# Side-chain replacements in a nanobody against a Pseudoalteromonadaceae orphan protein

The target is an orphan protein from Pseudoalteromonadaceae.

Target sequence: MSDIQFLNVDLEIESKQDIAQLVSDLGKSAMVLHYDKDETRQLARIEANIDVTSPDSAINHLCELIESCSRNALKQWLTCTKRTFDIGFQSGRNPKCFNQALHADTLLRISAIGAGIEITLYPVE

Starting nanobody (VHH) sequence: QVQLVESGGGVVQPGRSLRLSCAASGFWDVEMFAGWYRQAPGKQRELVASIFVNGGTTNYADSVKGRFTISRDNSKNTMYLQMNSLKPEDTAVYYCATLALSGAQLEFYWGQGTQVTVSS

Modelled complex:
Amino acid sequence: MSDIQFLNVDLEIESKQDIAQLVSDLGKSAMVLHYDKDETRQLARIEANIDVTSPDSAINHLCELIESCSRNALKQWLTCTKRTFDIGFQSGRNPKCFNQALHADTLLRISAIGAGIEITLYPVE
Amino acid sequence: QVQLVESGGGVVQPGRSLRLSCAASGFWDVEMFAGWYRQAPGKQRELVASIFVNGGTTNYADSVKGRFTISRDNSKNTMYLQMNSLKPEDTAVYYCATLALSGAQLEFYWGQGTQVTVSS
Repeated sequence: MSDIQFLNVDLEIESKQDIAQLVSDLGKSAMVLHYDKDETRQLARIEANIDVTSPDSAINHLCELIESCSRNALKQWLTCTKRTFDIGFQSGRNPKCFNQALHADTLLRISAIGAGIEITLYPVE
Repeated sequence: QVQLVESGGGVVQPGRSLRLSCAASGFWDVEMFAGWYRQAPGKQRELVASIFVNGGTTNYADSVKGRFTISRDNSKNTMYLQMNSLKPEDTAVYYCATLALSGAQLEFYWGQGTQVTVSS
């Protein structure tokens, strides 16, 4: 029996063009979980630092990394067809009510870099 | 450096329209976000309308949806806010802002503001 908990936020990016510099820049301070590329597209999944305790703090950390990328990495960011913060939760029976918030400034920050949000609930087992 | 200059503010009666302009000058490499903010006396500055620059999604505060329209003319480096059906509650200083790379990192650049007053 598991309790409900926040796990982490993964940044998911996809482009039909090269994103190697973007992935490299993000990888300096974040964990690159996957980076797959073929002739038609490139995909990557990057995860925030292990000390994050909320979706809000994880997203703000990732936003800072993106905002601090090199010129070429930022141009690659703009080519992406997917730019998504995937917020992961372990589902469970307790507590009866589980709340996690994204503050208004965080939502503005996400929108300003052209990103969206997804929520992934992992089942109990 | 990126400089932003707002214009088009003024005093108007309720129900009338105004069009604000935000002219950008200087050099930048990458621009991500452009938007209009407003601040009424004694209140916090709030986002009114925004656009993600590269063909992007527009967003509006609930209080202005259907009345205000943000647009951009890239050939003139100018962003506009068309404000229709103005209400006294729209009275504020309006600021334009952009998130752009002009130096070492993306930074917000702000204009000086233009006053909009809606009163009978």

The site is mostly helical. One stretch of the target presents E67, R71, L74, K75, W77 and L78, and another presents L108, S111, A112 and I113, with strand residue R83 and loop residue G114 alongside. Structures and outcomes alike come from computer prediction, with nothing measured in a laboratory.

Each design makes one replacement in the parent, meaning the best design up to that point. Numbering is sequential along each chain and follows no antibody scheme.

## CDR3 and the helical face

The replacement L106->H, in CDR3, has a strongly negative predicted effect. The parent's leucine lies against target E67 and L74 and shares a backbone hydrogen bond with E67. With histidine the binder cannot be placed reliably, perhaps because a polar ring substitutes poorly for an aliphatic chain here.

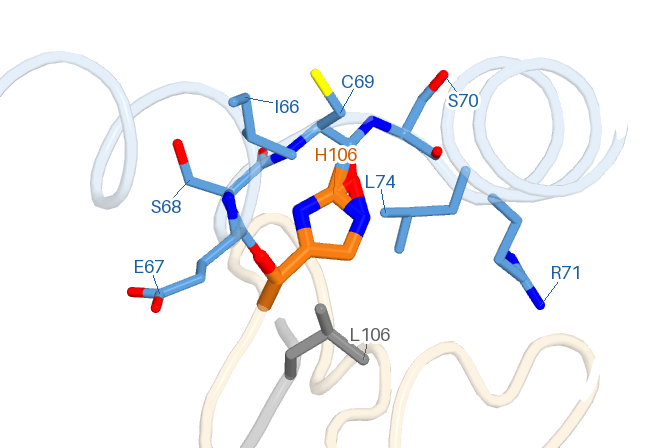
L106->H near target E67, R71 and L74, with the old side chain in gray, the new one in orange and target residues in blue. Each close-up shows one of several predicted models, with close polar atoms joined by dashes; the text follows the consensus of the predictions, so the two can differ.

With F108->Y, also in CDR3, the design is predicted to bind better and becomes the parent. The phenylalanine has no consistent contact with the target, whereas the tyrosine just reaches target A112. An added hydroxyl may suit a partly exposed position, though so light a contact hardly explains the gain.

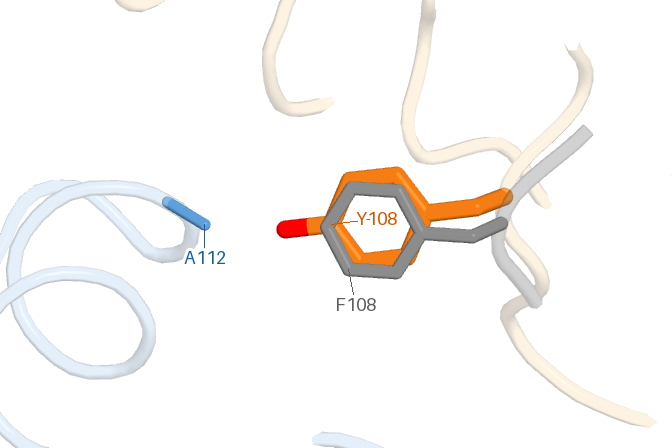
Binder replacement F108->Y, shown with target A112.

## CDR1 and the surface around target L78

M32->I, in CDR1, comes out far behind in the prediction. Methionine rests on a hydrophobic patch formed by target W77, L78 and I113, and the isoleucine design has no dependable binding geometry. Isoleucine is also hydrophobic, but it is shorter and branches next to the backbone, a shape that this parent may accommodate poorly.

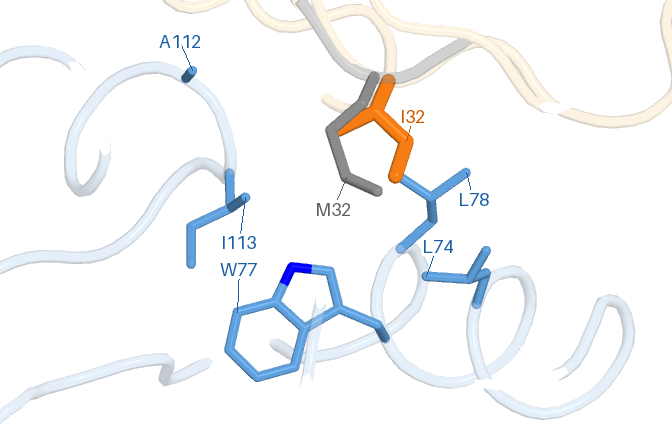
M32->I beside target W77, L78 and I113.

At the same position, M32->A is predicted to be very harmful. No trustworthy model of the complex results. A lone methyl group presumably cannot span target W77, L78 and I113 as methionine does.

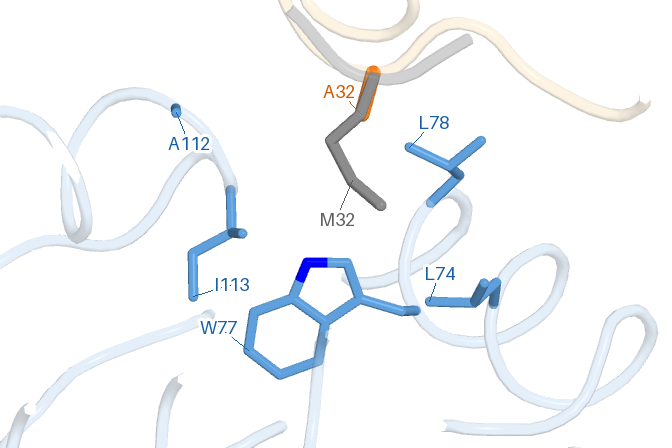
M32->A laid onto the parent's pose, with target W77, L78 and I113.

The design with V30->T, in CDR1, is predicted to bind much worse. In this parent the valine contacts target L74 and K75, while with threonine the binder's placement is uncertain. The two side chains are nearly alike in shape, so the likely cost is a hydroxyl where a methyl group met nonpolar atoms.

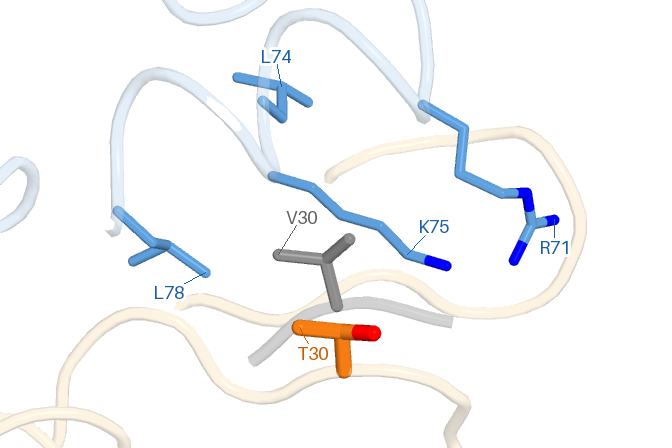
V30->T among target R71, L74, K75 and L78.

## The surface around target S111 and A112

For S50->L, in CDR2, the predicted effect is large and negative. The serine makes no persistent target contact, yet the leucine design lacks a reliable docking arrangement. A lost serine contact therefore cannot explain the result, and the larger side chain may instead crowd its surroundings.

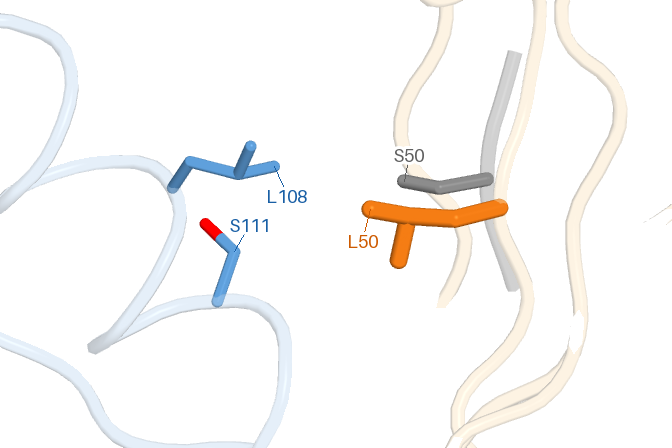
S50->L with target L108 and S111.

F33->N, in CDR1, comes out ahead in the prediction and is carried forward with binder Y108. Both the old and new side chains lie against target A112. Elsewhere, binder N54 loses a hydrogen bond to the backbone of target L78. These contacts do not account for the gain, although a smaller polar residue might let the loop settle more easily.

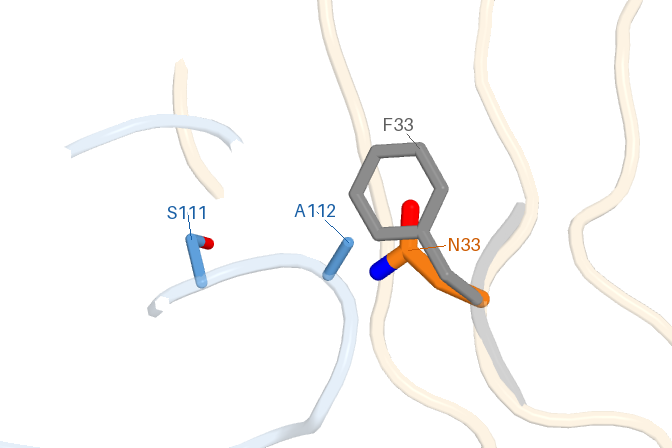
F33->N next to target S111 and A112.

## The target stretch from E67 to L78

L101->V, in CDR3, is predicted to be harmless but no improvement, so the parent keeps leucine. Contact with target R71 gives way to glancing contacts with R71 and L74. Binder D29 gains a salt bridge to target K75, and the backbone of binder G103 gains a hydrogen bond to R71, while binder L106 loses contact with L74. These gains and losses may roughly cancel.

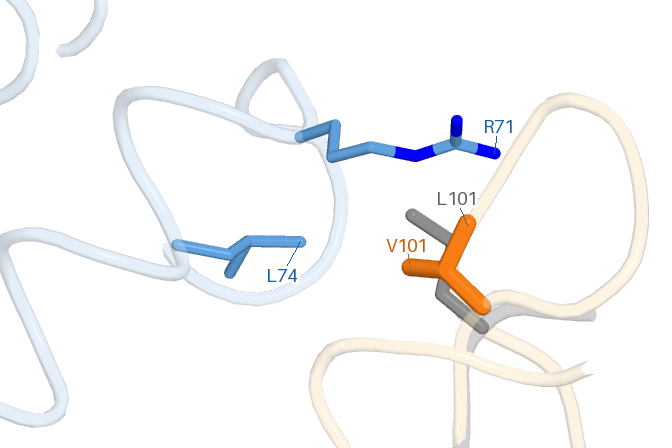
L101->V facing target R71 and L74.

The CDR1 replacement M32->L comes out about level in the prediction and is not retained. Of methionine's contacts with target W77, L78 and I113, leucine keeps only the last, while binder N54 regains its hydrogen bond to the L78 backbone. Covering the whole patch from position 32 thus appears dispensable in this parent.

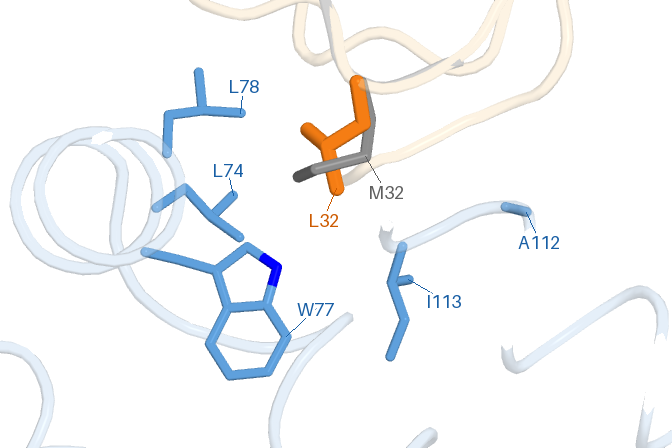
M32->L with target W77, L78 and I113.

With L106->Y, in CDR3, predicted binding is far worse. The leucine sits against target E67 and L74, and the tyrosine design cannot be positioned with confidence. Together with the histidine result, this suggests that a rigid ring bearing a polar group fits the spot poorly.

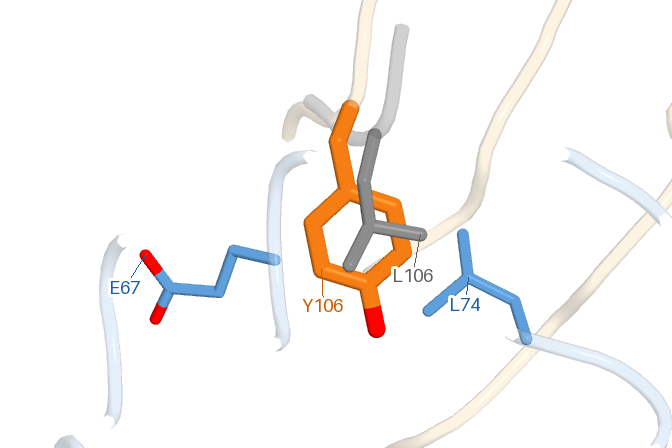
L106->Y beside target E67 and L74.

L101->Y, in the same loop, falls far behind the parent in the prediction. Leucine contacts target R71, whose long side chain offers some nonpolar surface, but the tyrosine design gives no reliable complex. Because valine is tolerated here, excess bulk or the added hydroxyl is a plausible cause.

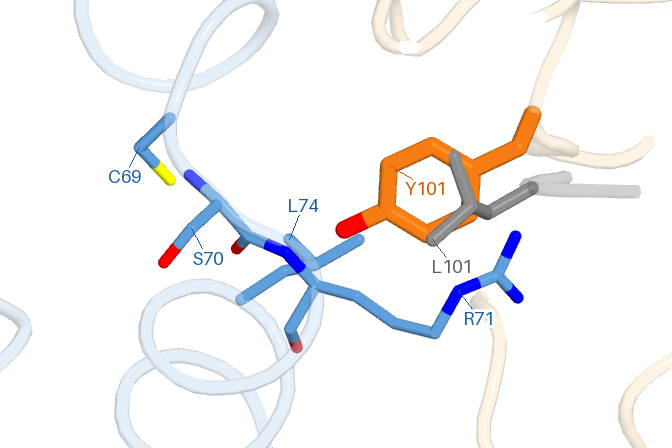
L101->Y near target C69, S70, R71 and L74.

## The target stretch from S111 to I113

The predicted effect of S50->Y, in CDR2, is strongly negative. In this parent the serine only grazes target S111. Tyrosine lies against S111 and A112, with hydrogen bonds to S111 and the A112 backbone. Binder N33 also gains a hydrogen bond to that backbone, and binder N54 gains contact with target L78 and a hydrogen bond to its backbone.

Against these additions, framework residue L47 loses contact with target L108. The contacts alone do not explain so large a drop. As with leucine at position 50, bulk may disturb the fit, and added contacts need not mean a better design.

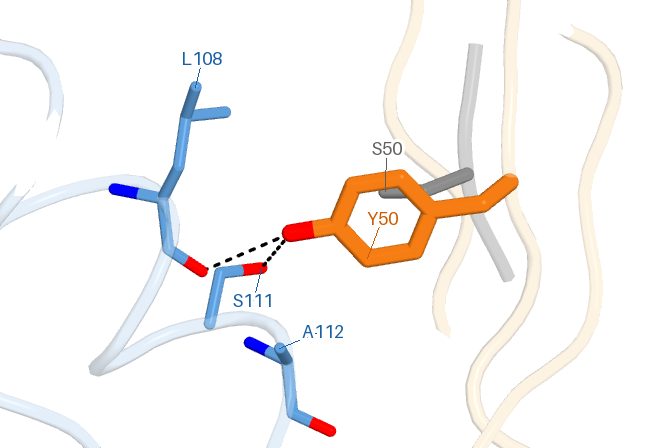
S50->Y alongside target L108, S111 and A112.

L99->I, in CDR3, is predicted to be highly harmful. Leucine meets target A112, whereas its isomer leaves the binding mode unresolved. Size and hydrophobicity hardly change, which points to the position of the branch as the likely problem.

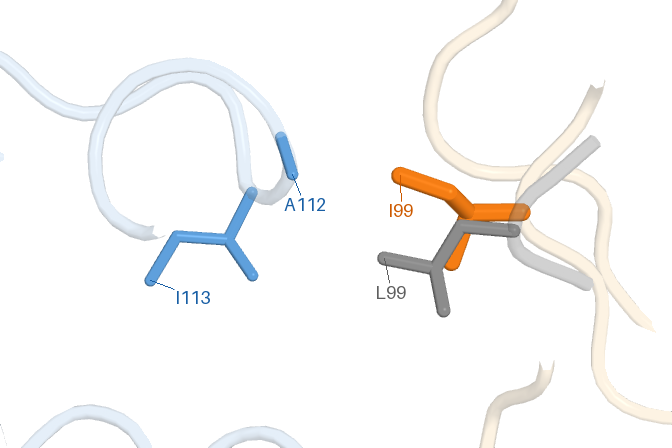
L99->I with target A112 and I113.

The design carrying M32->F, in CDR1, is predicted to bind far worse. Flexible methionine fits against target W77, L78 and I113, but no dependable arrangement emerges with phenylalanine. Hydrophobicity alone seems insufficient, and the ring may be too broad or rigid for the patch.

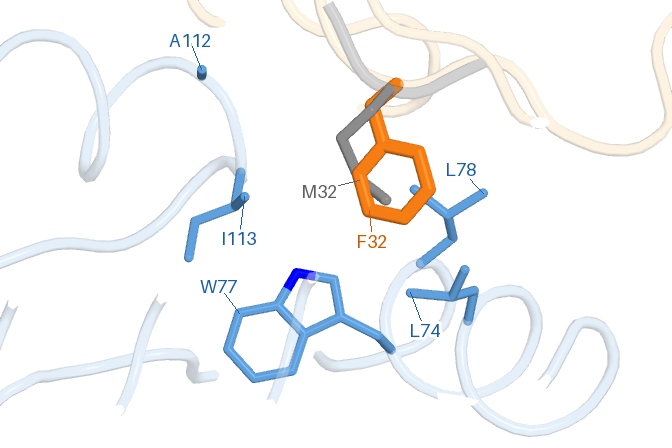
M32->F near target W77, L78 and I113.

## The CDR loops at target L78, E67 and A112

N54->A, in CDR2, is predicted to be helpful and joins binder N33 and Y108 in the parent. The asparagine has no stable target contact in the preceding parent, while alanine settles against target L78. A methyl group probably suits this leucine better than an amide, which is costly to remove from water unless it finds a hydrogen-bond partner.

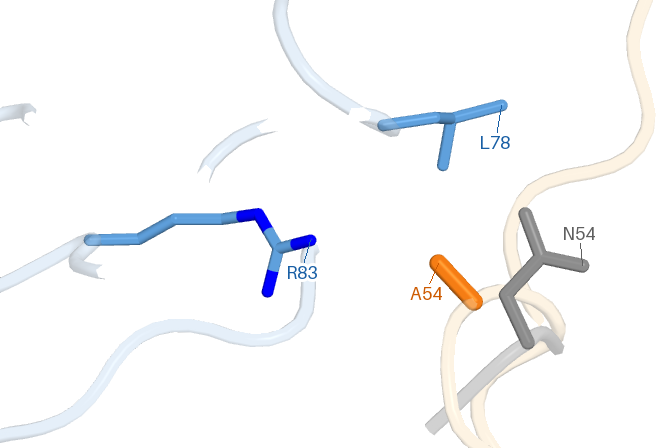
N54->A beside target L78 and R83.

L106->N, in CDR3, comes out far behind this parent in the prediction. Asparagine forms a hydrogen bond to the backbone of target E67 but gives up leucine's packing against E67 and L74. Binder M32 also loses contact with target W77 and L78. The polar bond apparently cannot replace the nonpolar contact, and the disturbance seems to reach CDR1.

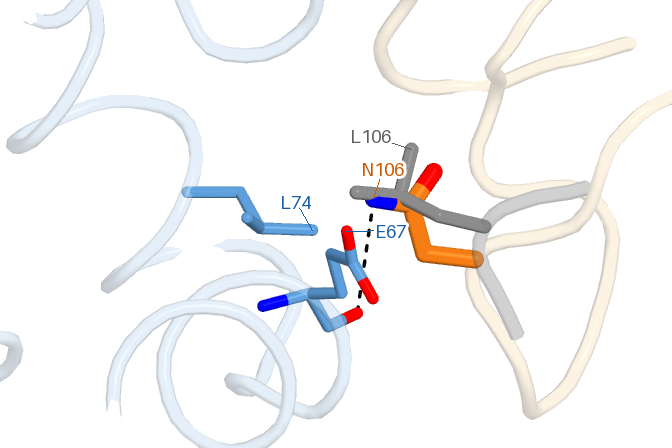
L106->N with target E67 and L74.

M32->I, now made in the parent bearing N33 and A54, has a positive predicted effect and is kept. Isoleucine retains contact with target L78 and I113 but not W77, and binder N33 gains a hydrogen bond to the backbone of target A112.

The same replacement is strongly unfavorable in the earlier parent with F33 and N54. A shorter side chain may let CDR1 sit closer only once its surroundings have changed, but these designs do not separate the role of N33 from that of A54.

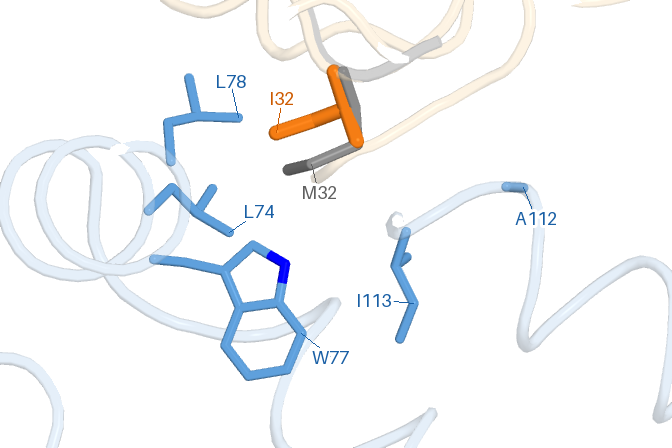
M32->I shown with target W77, L78, A112 and I113.

For L99->G, in CDR3, the predicted effect is strongly negative. The leucine only brushes target A112 in this parent, yet without it the binder has no reliable placement. Given that isoleucine also fares badly, L99 may support the loop's shape, which flexible glycine would be unlikely to preserve.

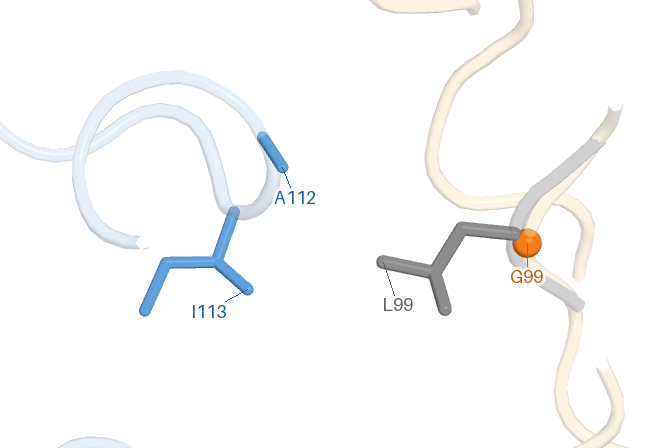
L99->G laid onto the parent's pose, with target A112 and I113.

## The interface as a whole

The best design combines M32->I, F33->N, N54->A and F108->Y. It comes out far ahead of the starting nanobody in the prediction, and its interface is modelled with confidence.

Final sequence: QVQLVESGGGVVQPGRSLRLSCAASGFWDVEINAGWYRQAPGKQRELVASIFVAGGTTNYADSVKGRFTISRDNSKNTMYLQMNSLKPEDTAVYYCATLALSGAQLEYYWGQGTQVTVSS

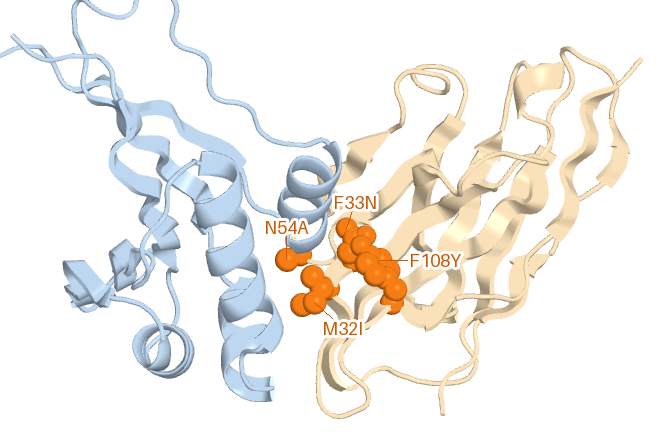
The final complex, with the target in pale blue, the binder in pale orange and side chains that differ from the start as orange spheres.

The predictions favor a binder that covers target L78 and I113 with closely fitting nonpolar side chains. Binder I32 and F52 contact both, with F52 also reaching target R83 and G114, while binder V53 and A54 add contact at L78. Position 32 suits a medium-sized, nonaromatic hydrophobic residue, though isoleucine is favored only in the background containing N33 and A54.

Along the stretch from target E67 to K75, the preference is for aliphatic residues: valine at binder position 30, leucine or valine at 101, and leucine at 106. Binder L47 covers target L108. Polar contacts complete the modelled interface, with binder D29 forming a salt bridge to target R71, binder N59 a hydrogen bond to target S111, and binder N33 another to the target A112 backbone. D29, L47, F52, V53 and N59 are never varied, so their roles rest on modelled contacts alone.

The predictions also favor a small serine at binder position 50, leucine at 99 and tyrosine at 108, despite their limited target contact. They disfavor bulk at 50, tyrosine at 101, polar replacements at 30 or 106, alanine or phenylalanine at 32, and isoleucine or glycine at 99.